How substitutions in a nanobody change its predicted fit to a Knr4/Smi1-like domain

The target is the Knr4/Smi1-like domain-containing protein from Bacillales.

Target sequence: MDFTKLNIHEKNDNAEELEILEVEKEMGGKLPALYKMILRRMNGFLLDEGVSLYGTEDICERNSTWEVSIYAQGYIAIGDDSGGTVLLMVFEENATTVIGVDAGDMDPLNGVTIAFDIAEWIEKGCQMTY

Starting nanobody, numbered sequentially from its first residue: DVQLVESGGGSVQAGGSLRLSCAASGRSIIDLRMAWFRQAPGKEREFVVAINPALDVSSYADSVKGRFTISVDNAKDTVYLQMNSLKPEDTAVYYCAAGDGKYFRTRRRDYWGLGTQVTVSS

Here is the predicted structure of the unmutated complex.
Amino acid sequence: MDFTKLNIHEKNDNAEELEILEVEKEMGGKLPALYKMILRRMNGFLLDEGVSLYGTEDICERNSTWEVSIYAQGYIAIGDDSGGTVLLMVFEENATTVIGVDAGDMDPLNGVTIAFDIAEWIEKGCQMTY
Amino acid sequence: DVQLVESGGGSVQAGGSLRLSCAASGRSIIDLRMAWFRQAPGKEREFVVAINPALDVSSYADSVKGRFTISVDNAKDTVYLQMNSLKPEDTAVYYCAAGDGKYFRTRRRDYWGLGTQVTVSS
């Protein structure tokens, strides 16, 4: 996976397996495999453009704050754009698609597809569809 | 401030078993992440296993899965490593390590024991 197109403002070192297992235990499900692959290389980041991907130390609190289990059942928030868009994936191990939703209306049916494959989205520089 | 003291090391023939202990003091292990590492002569220190006692989750290195089991006794603030089906390749100094609960960086193992020698002969 190629991270060279990201304009990284801040990032964390790679996630350890224990940290990933802690998240899955606390959230009661398996994280998307492609998202875990990213975490094992870079455990969350913030881009200069304001797009962030949550790491293992943030994702549980962020999903609690957004109330994802209530407003977007069956989904997990894996990031946001610092501007009112929350980035969701289906909370399933085989999920690949990134969906953007308005923080004020988080129903996934009202969202837009940001990318069909999160790994490809990363390689293309985390371009947002506005 | 956490102090970690390993014990239970020794010599055993291949196929044998040993049980290592790590006694922690200064803080309760329920507030920590606990781990075992090992270092063979001339090699880099190698991860063996880690546990979060509060969540009861653990993660093993592939080389020890199915042979080693980590467990905890919270009342004694002690972590155990049961090592079964030992191989000569398991010969190393085994270190207990811990990280604290205030955490939002990748810094993991703030506290280390002095290690205990495990020797497995063929």

Every structure and every outcome described here is computed; none of it has been measured in an assay.

What happens when the middle of the nanobody's paratope gets bulkier while its third loop turns more acidic? The first mutant carries A50V and V57Y in CDR2, with R105D and R108D in CDR3. In the parent, Ala50 lightly meets target Leu18, Val57 rests against target Glu22 and Lys25, Arg105 grazes target Glu57, and Arg108 has no lasting contact. Prediction: the mutant ranks far worse, and the parent stays. The model finds no binding pose it trusts, so there are no new contacts to read. One likely factor is charge, since an aspartate at 105 would sit near an acidic target residue, but four substitutions came together and none can be blamed alone.

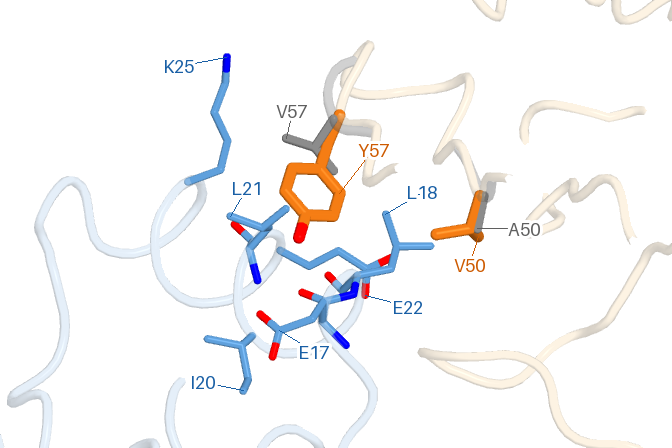
Close-up of V57Y and A50V, the mutant laid onto the parent's pose, with target residues including Leu18, Glu22 and Lys25; the old side chains are gray, the new ones orange and the target's residues blue. In every panel, a dashed line is a polar contact in that particular model; the discussion ignores those that don't recur across predictions.

Now reverse the charge. What if CDR3 gains two arginines, through Y103R and T106R? Tyr103 only skims target Glu57, and Thr106 touches nothing for long. Prediction: this mutant ranks better and becomes the new parent, with both substitutions carried forward. Neither arginine settles into a lasting contact, so the contacts don't explain the gain. Added positive charge near an acidic surface may help from a distance, though the pair can't be separated here.

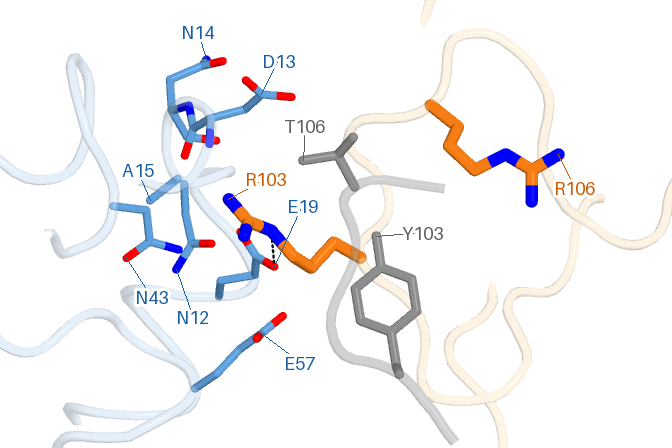
Close-up of Y103R and T106R, the old binder laid onto the new pose, with target residues including Asn14, Glu19 and Glu57.

Can the same region tolerate a swing the other way? The next mutant combines V57E in CDR2 with R103D, F104Y and R109N in CDR3. Val57 still lies against target Glu22 and Lys25, and Arg109 forms a salt bridge with target Glu16; Arg103 and Phe104 hold no stable contact. Prediction: the combination is expected to hurt badly, and the parent stays. No trustworthy pose emerges. Two new acids and a lost salt bridge would plausibly suit a glutamate-rich surface poorly, but the set doesn't show which substitution matters most.

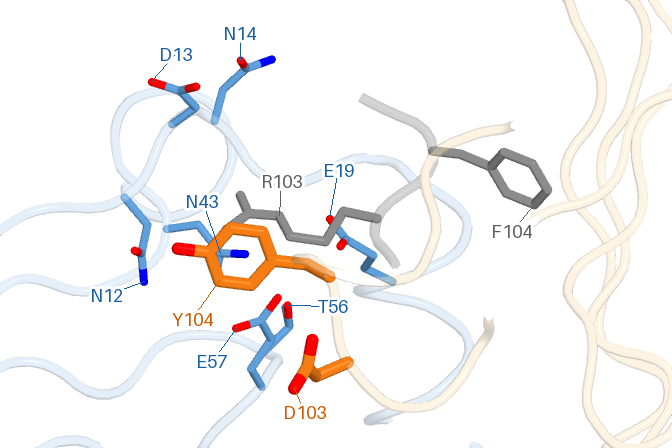
Close-up of F104Y and R103D, the mutant laid onto the parent's pose, with target residues including Asn12, Glu19 and Glu57.

Would rings do better than acids? V57H puts an imidazole in CDR2, where valine rests on target Glu22 and Lys25, and R105Y puts a phenol in CDR3, where arginine lightly meets target Asn12. Prediction: far worse than the parent, which is kept. Again the model offers no dependable pose. Both newcomers are aromatic and more polar than valine, and position 57 may not suit that, but the two substitutions can't be told apart.

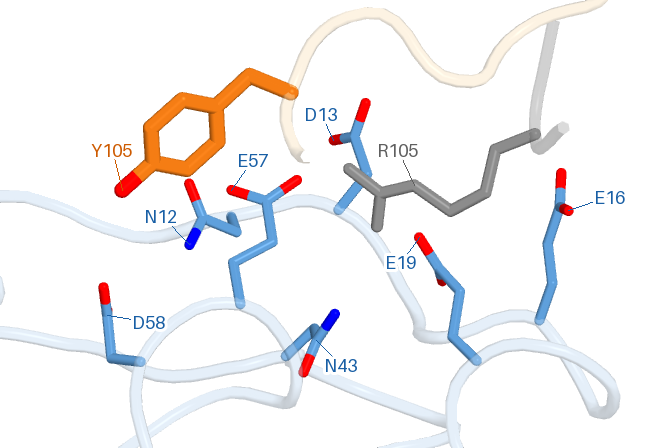
Close-up of R105Y, the mutant laid onto the parent's pose, with target residues including Asn12, Glu16, Glu57 and Asp58.

Does Arg103, which has no lasting contact in this parent, need to be an arginine at all? R103L tests that alone, trading charge for a greasy side chain in CDR3. Prediction: the mutant ranks level with the parent, which stays. Leu103 now just reaches target Glu57. A nonpolar side chain has little to offer a charged glutamate, which may be why the new touch brings no gain.

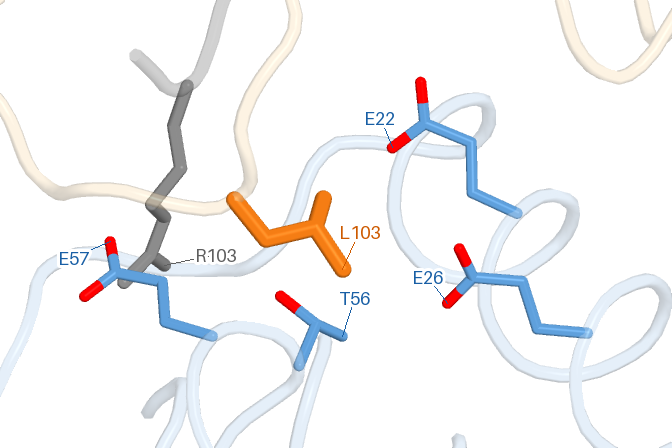
Close-up of R103L, the old binder laid onto the new pose, with target residues Glu22, Glu26, Thr56 and Glu57.

How much room is there at position 50? A50L is a single substitution in CDR2, enlarging an alanine that only grazes target Leu18. Prediction: it ranks far worse, and the parent stays. The model loses its confident placement of the nanobody altogether. Because nothing else changed, the loss belongs to this substitution, and the likeliest reason is size: the leucine seems too large for this spot.

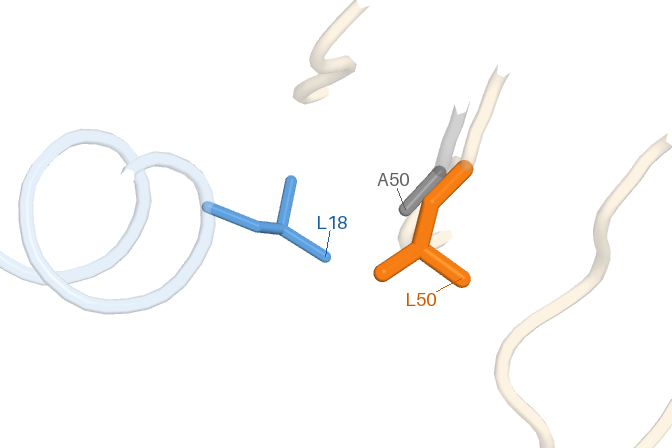
Close-up of A50L, with target residue Leu18.

What if four positions across CDR1 and CDR2 change together? The mutant has R33Y, I51V, V57T and S59Y. Arg33 rests on target Leu18 and Glu22 and forms a salt bridge with Glu22; Ile51 skims Leu18; Val57 lies against Glu22 and Lys25; Ser59 sits against Glu17 and Leu18. Prediction: this is expected to hurt severely, so the parent is kept. No reliable pose remains. Losing the positive charge opposite Glu22 is a reasonable suspect, but it shares the blame with three other substitutions.

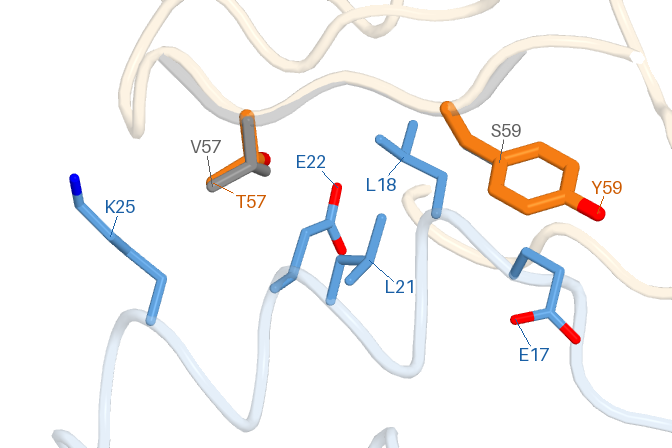
Close-up of S59Y and V57T, the mutant laid onto the parent's pose, with target residues including Glu17, Leu18, Glu22 and Lys25.

Back to position 103: would a shorter greasy side chain behave differently from leucine? R103V replaces the same arginine, still without a stable contact of its own. Prediction: no real change in rank, and the parent stays. Val103 lightly meets target Glu57, much as leucine does. In this parent, it seems, neither the arginine's charge nor the size of a nonpolar replacement counts for much.

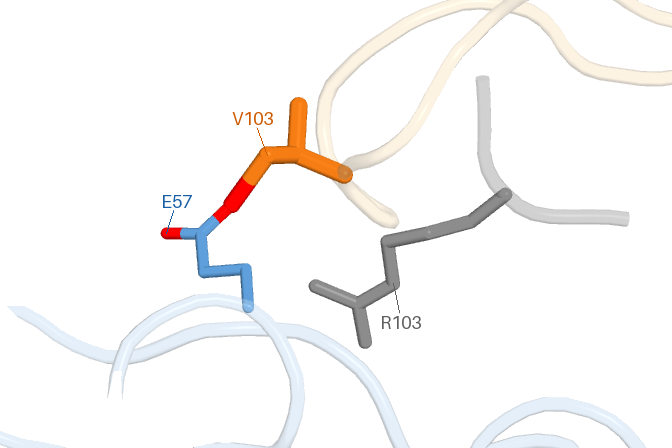
Close-up of R103V, the old binder laid onto the new pose, with target residue Glu57.

Can a residue that never meets the target still matter? G99I sits near the start of CDR3, where Gly99 has no lasting contact. Prediction: the mutant ranks better and becomes the new parent. Ile99 makes no stable contact either, but its neighbors change: Lys102 now rests on target Glu57, the backbone of Arg103 hydrogen-bonds to Glu57, and Phe104 lies against Asn12, while the salt bridge from Arg109 to Glu16 is lost. The effect is probably indirect, with the bulkier residue changing how the loop settles.

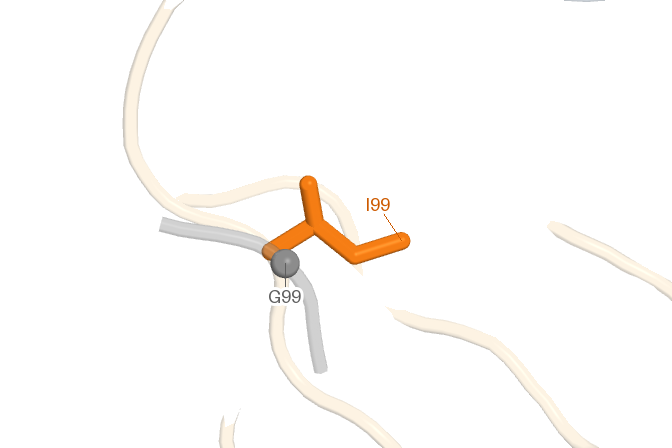
Close-up of G99I; no target residue is close enough to be drawn.

Suppose one arginine is added in CDR2 while two are removed from CDR3. The mutant carries A54R, D100E, R105S and R109F. Ala54, Asp100 and Arg109 have no lasting target contact, whereas Arg105 forms a salt bridge with target Asp58. Prediction: it ranks far better, and all four substitutions pass into the new parent. Arg54 forms a salt bridge with target Glu26. Ser105 only grazes Glu16, and Glu100 and Phe109 stay without stable contact. Elsewhere, Arg103 comes to rest on Glu19 and Glu57, and Phe104 moves from Asn12 to Glu16; Arg103's backbone bond to Glu57 and Leu55's contact with Glu26 disappear. The pairing of opposite charges at 54 is a likely contributor, but the gain belongs to the group.

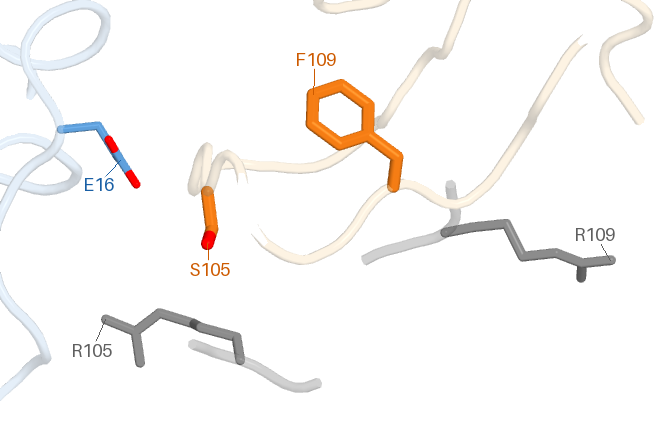
Close-up of R105S and R109F, the old binder laid onto the new pose, with target residue Glu16.

Does the hydroxyl of Ser58 in CDR2 earn its place? S58A removes it from a side chain that lightly meets target Leu18 and Leu21. Prediction: the mutant ranks about even with the parent, which stays. Ala58 grazes the same two leucines. Nonpolar neighbors have little use for a hydroxyl, which fits the lack of change.

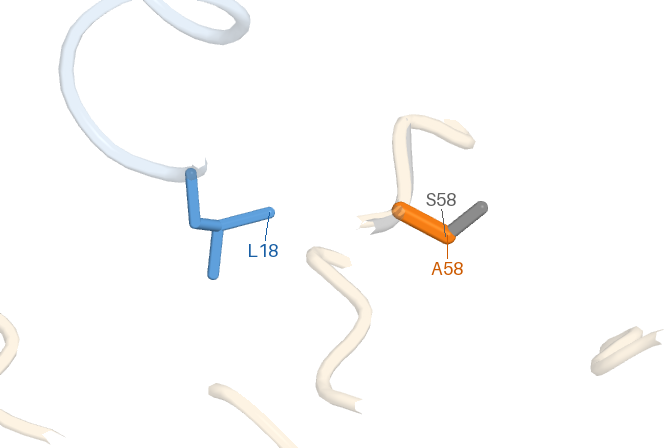
Close-up of S58A, with target residue Leu18.

And what of a charge near the end of CDR3? D110Q neutralizes an aspartate that has no stable contact with the target. Prediction: no meaningful difference, and the parent is kept. Gln110 has no lasting contact either, so this charge appears to matter little.

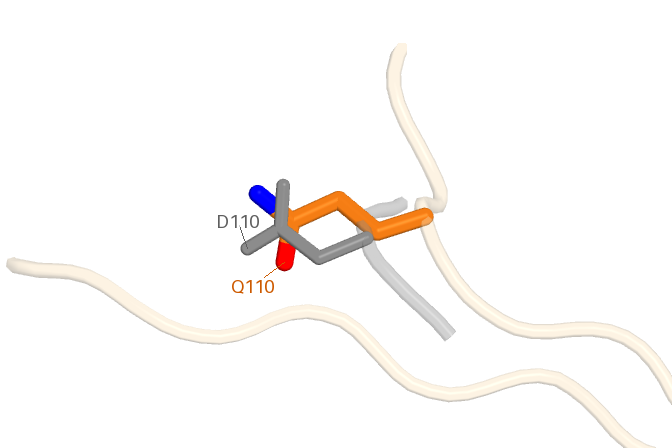
Close-up of D110Q; no target residue is close enough to be drawn.

A full charge reversal is a harsher test. What does R107D do in CDR3, where Arg107 has no steady partner on the target? Prediction: the mutant holds level, and the parent stays. Asp107 also finds no partner. An acid seems tolerable here, probably because it isn't pressed against the target's own acids.

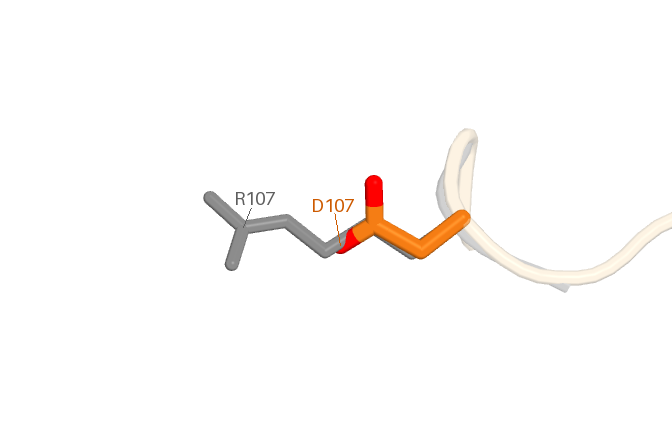
Close-up of R107D; no target residue is close enough to be drawn.

Do two more quiet positions behave the same way? I30L in CDR1 is a near-equal swap, and R108N in CDR3 removes a charge; neither original residue keeps a contact with the target. Prediction: the pair leaves the ranking essentially unchanged, and the parent remains. Leu30 and Asn108 are just as uninvolved, which fits the result.

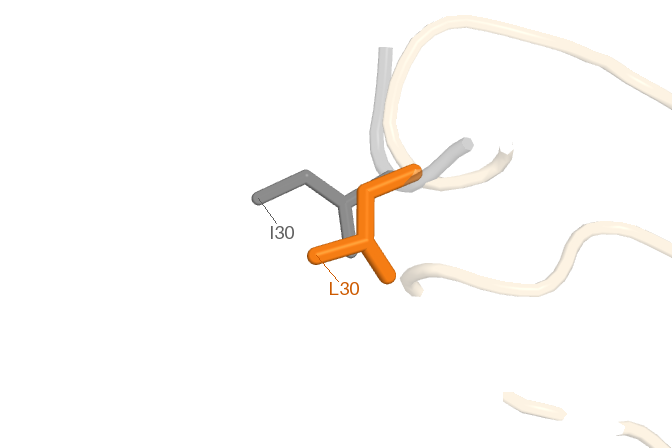
Close-up of I30L; no target residue is close enough to be drawn.

Position 103 was indifferent earlier, but is it still? In the current parent, the side chain of Arg103 hydrogen-bonds to the backbone of target Asn14, forms a salt bridge with Glu19, and rests on Glu19 and Glu57. Arg106 forms a salt bridge with Glu16, lies against it, and bonds to it through its own backbone. The mutant has R103H and R106S. Prediction: it ranks worse, and the parent stays. His103 only skims Glu57, while Ser106 keeps a hydrogen bond to Glu16. Ser59 gains contact with Glu17, but Phe104 loses its backbone bond to Glu19. Losing two salt bridges to acidic residues is the probable cause, with the two substitutions sharing it.

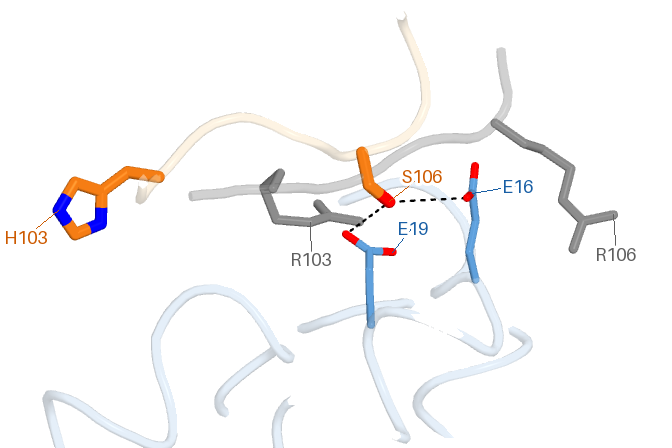
Close-up of R103H and R106S, the old binder laid onto the new pose, with target residues Glu16 and Glu19.

What if polar side chains replace the charged and aromatic ones more widely? This mutant has R33N in CDR1 and R103H, F104H and R106N in CDR3. Arg33 holds its salt bridge with target Glu22, and Arg103 and Arg106 have the contacts just described. Phe104 rests on Glu16, Leu18 and Glu19, with a backbone hydrogen bond to Glu19. Prediction: far worse, so the parent is kept. Asn33 and His103 just graze Glu22, His104 skims Glu19 and Glu22, and Asn106 still bonds to and rests on Glu16. Arg107 gains contact with Glu16, but Arg54 loses its salt bridge with Glu26. Shedding positive charge likely weakens the predicted fit, though the substitutions can't be ranked against each other.

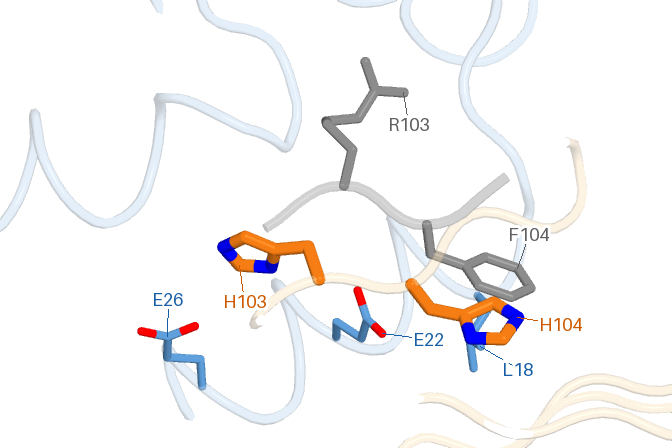
Close-up of R103H and F104H, the old binder laid onto the new pose, with target residues Leu18, Glu22 and Glu26.

Could a greasy residue at 33 and a hydroxylated ring at 104 serve instead? R33L removes the arginine paired with target Glu22, and F104Y alters the phenylalanine resting on Glu16, Leu18 and Glu19. Prediction: the mutant is expected to do far worse, and the parent stays. Leu33 merely grazes Glu22. Tyr104 keeps the same three neighbors, but its backbone bond moves to Glu22 as the whole pose shifts. Arg103 trades Glu19 for a salt bridge with Glu26 and loses Asn14, while Val57 reaches Leu18. Leucine can't replace the lost charge at 33, a plausible reason for the drop, but F104Y may contribute too.

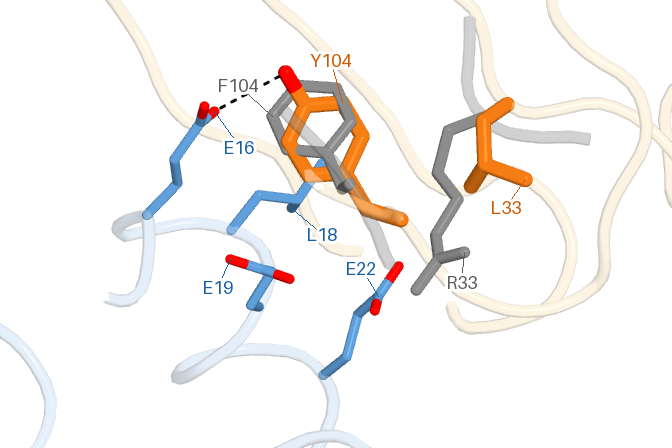
Close-up of F104Y and R33L, with target residues Glu16, Leu18, Glu19 and Glu22.

The best design overall is therefore the parent that has stood since A54R, D100E, R105S and R109F were added to Y103R, T106R and G99I. It ranks far better than the starting nanobody, with a confidently predicted interface.

Final sequence: DVQLVESGGGSVQAGGSLRLSCAASGRSIIDLRMAWFRQAPGKEREFVVAINPRLDVSSYADSVKGRFTISVDNAKDTVYLQMNSLKPEDTAVYYCAAIEGKRFSRRRFDYWGLGTQVTVSS

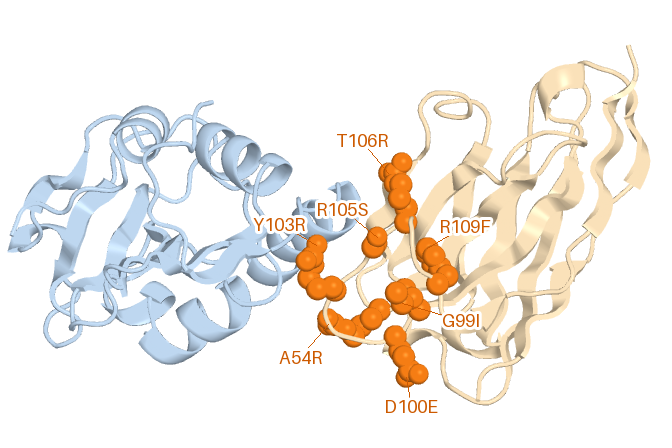
The whole final complex, target in pale blue and binder in pale orange, with the side chains that differ from the start shown as orange spheres.

So what does this target want from a binder? Its site is rich in glutamates, and the predictions favor arginines set opposite them: Arg33 to Glu22, Arg54 to Glu26, Arg103 to Glu19 and Arg106 to Glu16. Every mutant that lost Arg33 ranks far worse, though always alongside other substitutions. Arg103 seems to matter only once the loop brings it into contact; before that, leucine or valine does as well.

Between the charges, Phe104 offers an aromatic surface to Leu18 and its neighbors. Tyrosine and histidine there appear only in losing combinations, so the preference is tentative. Val57, a modest nonpolar residue against Leu21, Glu22 and Lys25, is in the same position: tyrosine, glutamate, histidine and threonine all fail, but never alone. Asn52, which hydrogen-bonds to Glu22, is worth keeping, although no substitution tests it.

The clearest warning is at position 50, where the predictions favor a small residue: leucine alone is enough to spoil the fit. Acids placed close to the target's glutamates also look unwise, though position 107 accepts one away from the contacts. Positions 58, 107 and 110 tolerate the single changes tried. Still, a residue without contacts isn't always idle, as G99I shows by improving the prediction on its own.